The target is a MarR family protein from Planctomycetia.

Target sequence: MTKNKPKGKGTAPDRFRILNAFVDFSLRELTRNEIAVWMVLFRDTRKGTATVSQKFIAERCGISERTVRRMVLQLVNAGLLVVVRRGGIAVGASTYKVIPVTKTNFERRSKRWSIKEDNQLSG

Starting binder sequence: DEEFDEEAVDRGIDRLIAEMLSMIAKVFDARAEGEEEEGGGFSLDEAVEELEELVEEIAEELSEDGMASPETLEALEELARSFVAWLRALAAQ

The predicted pose of the binder on its target:
Amino acid sequence: MTKNKPKGKGTAPDRFRILNAFVDFSLRELTRNEIAVWMVLFRDTRKGTATVSQKFIAERCGISERTVRRMVLQLVNAGLLVVVRRGGIAVGASTYKVIPVTKTNFERRSKRWSIKEDNQLSG
Amino acid sequence: DEEFDEEAVDRGIDRLIAEMLSMIAKVFDARAEGEEEEGGGFSLDEAVEELEELVEEIAEELSEDGMASPETLEALEELARSFVAWLRALAAQ
Repeated sequence: MTKNKPKGKGTAPDRFRILNAFVDFSLRELTRNEIAVWMVLFRDTRKGTATVSQKFIAERCGISERTVRRMVLQLVNAGLLVVVRRGGIAVGASTYKVIPVTKTNFERRSKRWSIKEDNQLSG
Repeated sequence: DEEFDEEAVDRGIDRLIAEMLSMIAKVFDARAEGEEEEGGGFSLDEAVEELEELVEEIAEELSEDGMASPETLEALEELARSFVAWLRALAAQ
């Protein structure tokens, strides 16, 4: 009668809720390319991580691999992505962990933007 | 019969993300092309209808053989409503 957590019961509703939170909180704060990279990585996430080449990300997003690297850095800086393991020729594709949008990381990103604008204007 | 339909959820997420990315790209392209006004271009109402059809297909697949939880179906519907609301707001800007 008792089901173990490995059946994904808690994961399935969470996946839709994680995507919904990204929709609610991130879309106006991110560029089109950042959105695309985040969503591709979320789509390919299995058991909490996504192992995908930057070439696949680039092809799915319609951008260059250099642009993918830049978007990954921006998403990491925003607290929306972690590079769990870097890939390479000998080790294979990189592994990423998509970080759910939370009120805390959304407020941190928005506050950083506002403080930067105030400092520049107040100069 | 006792297995949670995790693969169907993953297929649903895969299809939903693909459609959402396509719709986002088209709205951004339409906003950029607003100065050109191409005929036969992107119709937001049609895109929303296509998304709603996809959501129904996902829900039906999740419910096939009675395996989908009510929590999963509710989460799917909430996501769809939130995305459509956001997309319409984006298009209006």

All structures and outcomes here come from computational prediction rather than measurement, and real binding may differ.

The first step is F83Q, in the binder's third helix, and the variant is predicted to be a worse binder than the starting design. F83 packs against target V23, whereas glutamine finds no steady partner, so this spot probably needs a nonpolar side chain. Binder A75 picks up target P13, but the salt bridge from binder D29 to target R32 is lost. The starting design remains the incumbent, the best design so far, on which the next mutation is made.

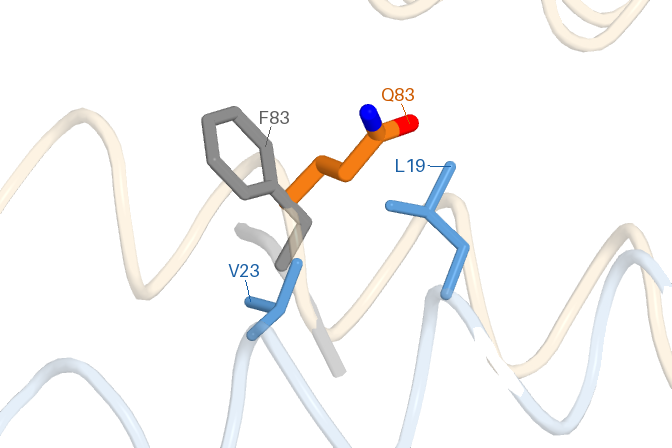
F83Q beside target L19 and V23, with the old side chain gray, the new one orange and target residues blue. Only one of the repeated predictions is pictured each time, with dashes for its possible hydrogen bonds; the description keeps to bonds found in a majority of the models.

Step 2 pairs E2I with F28W in the first helix, and together they appear to impair binding in the model. Position 2 has no steady target contact either way, and tryptophan lies against target R32 just as phenylalanine does. The contacts leave the loss unexplained, and both mutations are dropped.

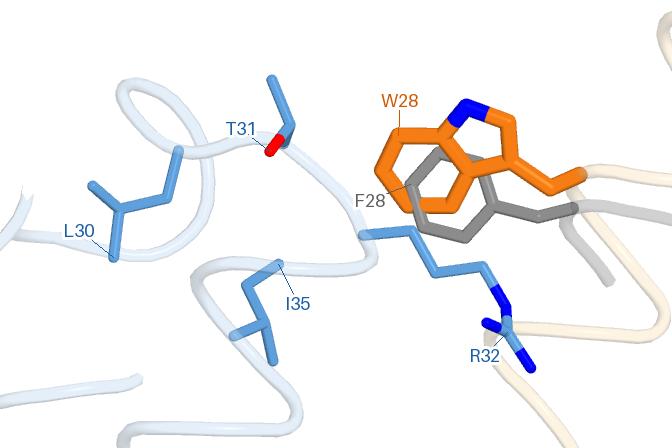
F28W with target L30, T31, R32 and I35.

In step 3, the S82Y variant loses a great deal of predicted affinity. In the third helix, serine's hydrogen bond to target N20 gives way to a ring resting on target D24, and the binder's D29 salt bridge disappears again. Tyrosine may be too bulky for this polar patch, and serine stays.

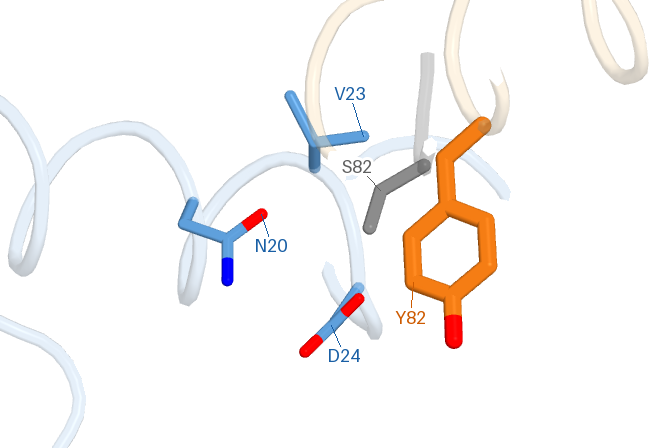
S82Y with target N20, V23 and D24.

Step 4 brings A18F, and the binder's modelled hold is neither tighter nor looser. This first-helix alanine only grazes target R43, and the larger ring finds no lasting contact. Binder V9 gains packing on target R15, but the incumbent is unchanged.

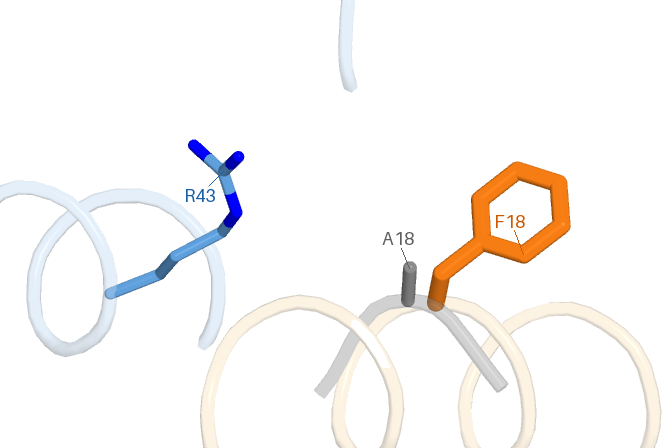
A18F near target R43.

With F4E in step 5, the variant is expected to bind about as well as the incumbent. Neither residue engages the target steadily, which may be why such a drastic chemical change near the start of the first helix matters little. Binder L16 now touches target F16, but the mutation is not kept.

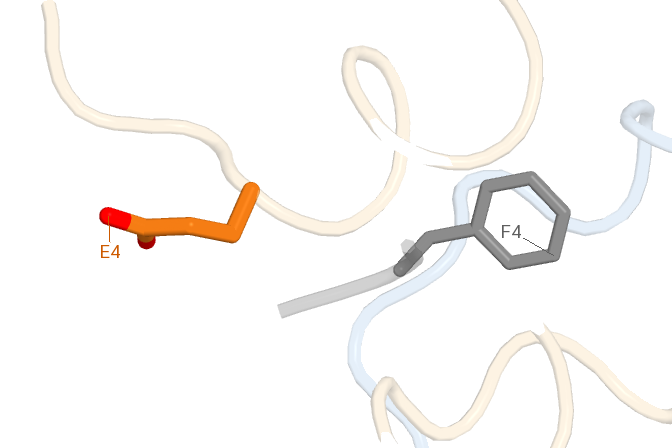
F4E, with the old binder laid onto the new pose and no target residue close enough to draw.

Step 6 combines M20V and L79M, which appear to impair predicted binding severely. In the incumbent, M20 on the first helix contacts target L19 and M39, while L79 on the third contacts target L19 and N20. The variant cannot be placed on the target with confidence. Disturbing target L19 from both helices may be too much, though the mutations cannot be judged separately. Both are discarded.

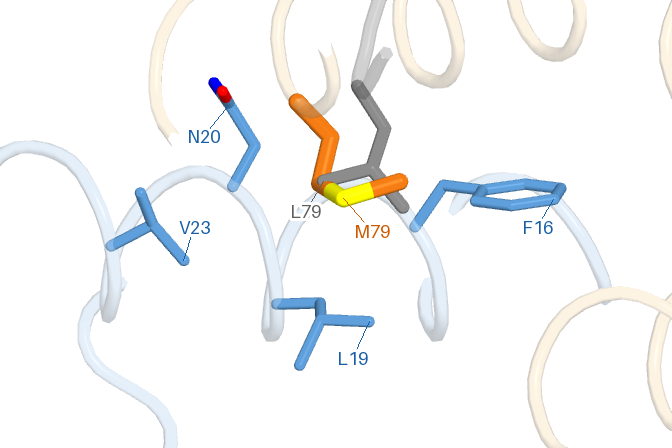
L79M with target F16, L19, N20 and V23.

In step 7, the variant carrying D14Q and L21I suffers a large loss of computed affinity. Glutamine still lies against target R43 but cannot make aspartate's salt bridge to it. Further along the first helix, isoleucine contacts target M39 and V40 where leucine contacts A36 and M39. Either change could be costly, and neither is kept.

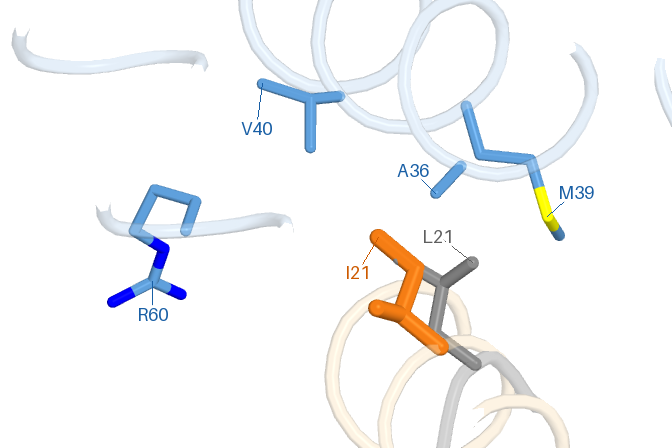
L21I with target A36, M39, V40 and R60.

Step 8 is L79S, and the predicted hold on the target is tighter. Serine preserves leucine's packing on target L19 and N20 and adds hydrogen bonds to the backbone of target F16 and N20. Elsewhere, binder V9, L16 and I24 gain contact with target R15, L19 and M39, respectively. A small hydroxyl side chain plausibly lets the helices settle closer while satisfying polar backbone atoms. This variant becomes the incumbent.

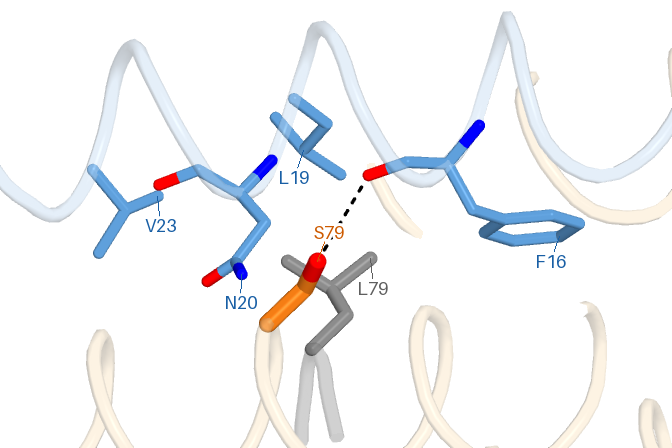
L79S with target F16, L19, N20 and V23.

Step 9 tries I17L, predicted to give a far worse binder than the incumbent. Both isomers sit on the first helix against target L19, M39, F42 and R43, so the partners alone do not explain the drop. Isoleucine branches at the beta carbon, next to the backbone, and leucine one carbon further out, a shape that may fit poorly here. The mutation is rejected.

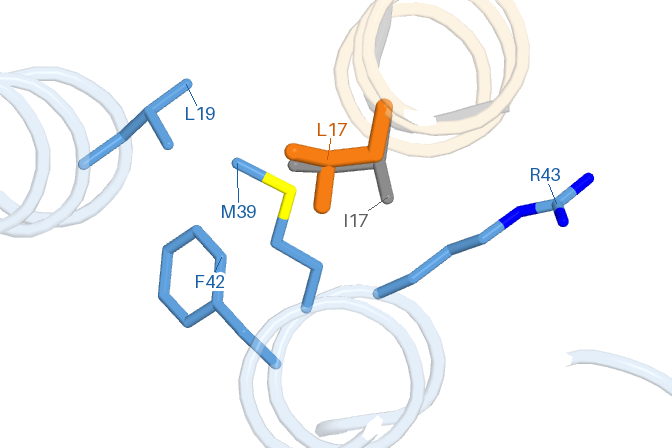
I17L with target L19, M39, F42 and R43.

In step 10, D10N appears to improve binding in the model. The first-helix aspartate forms salt bridges with target R15 and R46; asparagine hydrogen-bonds to R15 and still packs on R46. Binder A75 also gains target R17, while binder E71 leaves target P13. The contacts do not make clear why giving up salt bridges helps, although a neutral amide may cost less to strip of water. D10N joins L79S in the incumbent.

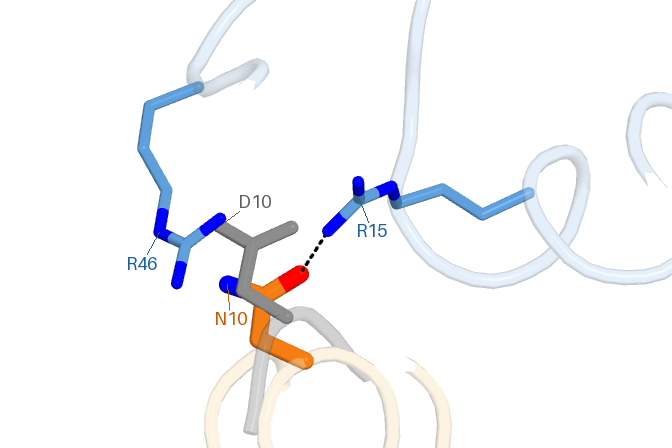
D10N with target R15 and R46.

The S82L variant of step 11 loses predicted affinity. In this incumbent, S82 hydrogen-bonds to target D24, whereas leucine only packs against D24 and V23. New polar contacts, from binder D5 to target K5 and binder S79 to target N20, do not make up the difference. Together with S82Y, this suggests a preference for a small polar residue, and S82 is retained.

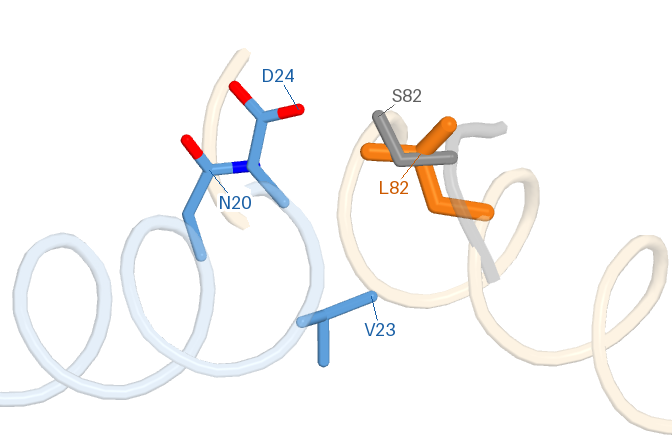
S82L with target N20, V23 and D24.

Step 12 introduces A75H in the third helix, leaving the computed hold about the same. Histidine keeps alanine's contacts with target F16 and R17 and adds a hydrogen bond to target N20, but binder M20 loses touch with target M39. The gain and loss may cancel, and the incumbent stands.

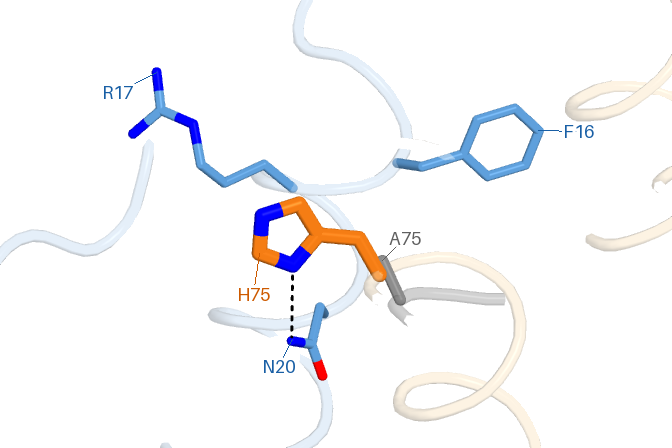
A75H with target F16, R17 and N20.

Step 13 makes L21I alone, and the variant is predicted to bind far worse than the incumbent. As in step 7, the side chain trades target A36 for V40 while keeping M39. Binder S82 gains target V23, but binder N10, L16 and A75 lose their packing on target R46, L19 and R17, respectively. Such scattered losses suggest that beta branching here shifts the whole binder. Leucine stays. L21I could by itself account for step 7, leaving the effect of D14Q unknown.

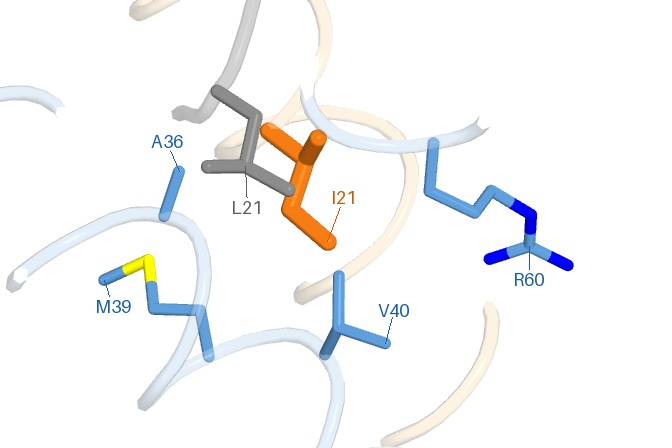
L21I with target A36, M39, V40 and R60.

Step 14 joins I17V with A89E, and the pair appears to improve modelled binding. Valine gives up target L19 but holds on to M39, F42 and R43, retaining the beta branch that leucine lacks. In the third helix, where A89 has no steady partner, glutamate forms a salt bridge with target R28. Binder D14 also gains a backbone hydrogen bond with target R43. The credit cannot be divided, and both mutations enter the incumbent.

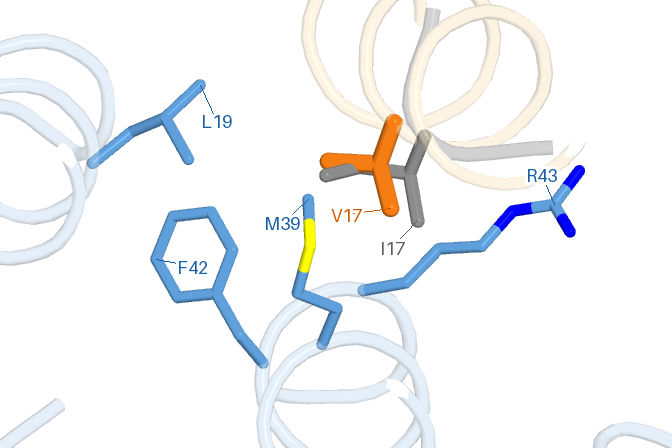
I17V with target L19, M39, F42 and R43.

In step 15, the I24M variant keeps roughly the same predicted affinity. This first-helix isoleucine only brushes target I35 and M39, while the longer methionine packs on target I35 and A36. The added contact may be offset by the cost of ordering a flexible side chain. The mutation is not adopted.

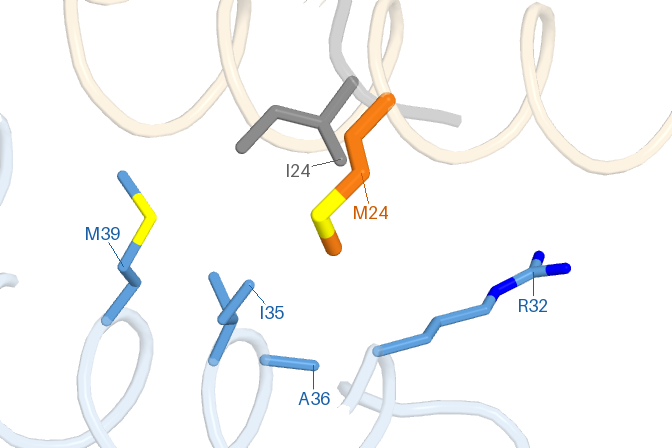
I24M with target R32, I35, A36 and M39.

Step 16 makes L16M and A75G, and the expected hold is much looser. L16, on the first helix, contacts target F16 and L19, but methionine scarcely reaches L19. Glycine abandons alanine's contacts with target F16 and R17, only skimming N20, and may also destabilize the third helix. Polar contacts reshuffle elsewhere, with binder E6 and D29 losing their salt bridges to target K47 and R32. Both mutations strip packing from target F16, a plausible shared cause, and both are dropped.

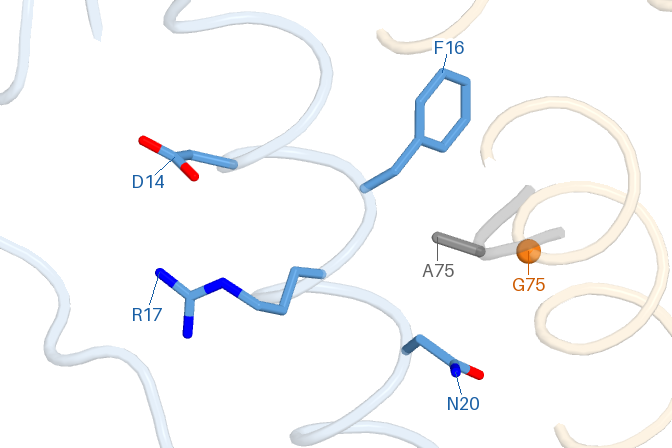
A75G with target D14, F16, R17 and N20.

Step 17, L16D, is predicted to give a far worse binder than the incumbent, with no reliable placement on the target. A short, charged side chain replaces the leucine lying against target F16 and L19. Burying a carboxylate against these nonpolar residues is probably too costly, so leucine remains.

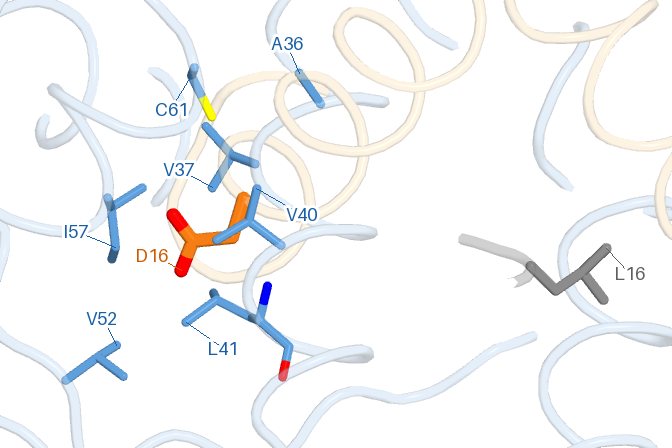
L16D, with the variant laid onto the earlier design's pose and target A36, V37, V40, L41, V52, I57 and C61 drawn.

In step 18, M20L with P70A appears to impair binding in the model. Methionine spans target L19 and M39, but leucine reaches only M39, and binder D14 loses its backbone hydrogen bond with target R43. Position 70, in the third helix, has no steady target contact as either residue. The shorter reach at position 20 is a likely cause, although removing the proline could affect the fold. Neither mutation is kept.

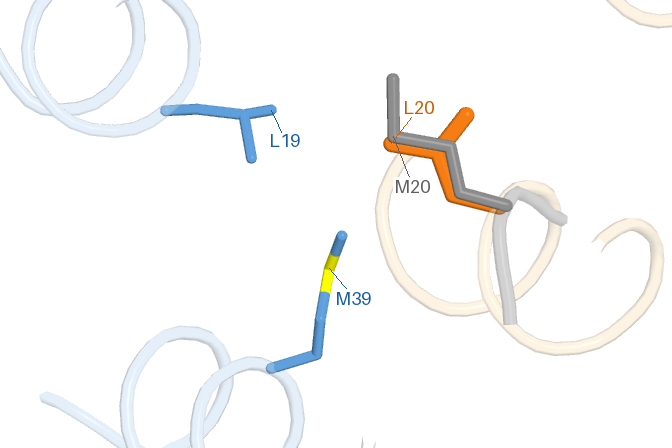
M20L with target L19 and M39.

The best design overall carries D10N, I17V, L79S and A89E. It has a confidently modelled interface and is predicted to bind far better than the starting design.

Final binder sequence: DEEFDEEAVNRGIDRLVAEMLSMIAKVFDARAEGEEEEGGGFSLDEAVEELEELVEEIAEELSEDGMASPETLEALEESARSFVAWLRELAAQ

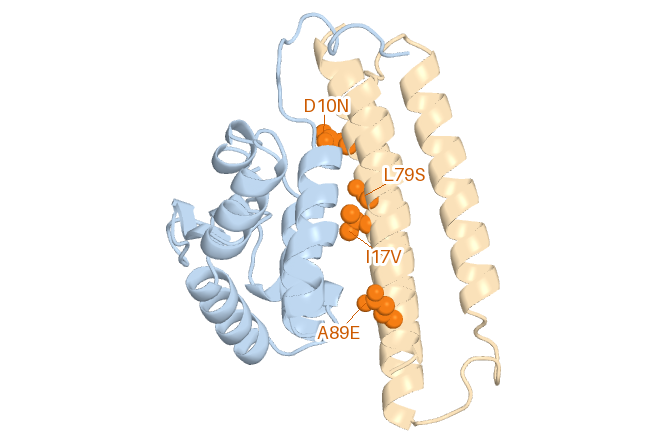
The whole final complex, with the target pale blue, the binder pale orange and side chains that differ from the start as orange spheres.

For this target, the predictions favor a closely fitted nonpolar core, presented by the binder's first and third helices. Binder I13, L16, L76 and a residue such as alanine at position 75 surround target F16, while M20 spans target L19 and M39. Shape seems to matter as much as hydrophobicity: position 17 does best with a beta-branched side chain against target M39, F42 and R43, and position 21 with leucine against target A36 and M39. Phenylalanine is favored over glutamine at binder position 83, and W86 covers target L27, R28 and I35.

Around that core, the predictions favor small hydrogen-bonding residues at binder positions 79 and 82, facing the target's F16 and N20 backbone and D24, and asparagine at position 10 beside target R15. Acidic binder residues E6, D14, D29 and E89 meet target K47, R46, R32 and R28, respectively, though none is shown to help on its own. The changes to avoid are a negative charge at position 16, leucine at 17, isoleucine at 21, bulk at 82 and, less certainly, shorter side chains at 20 and 75.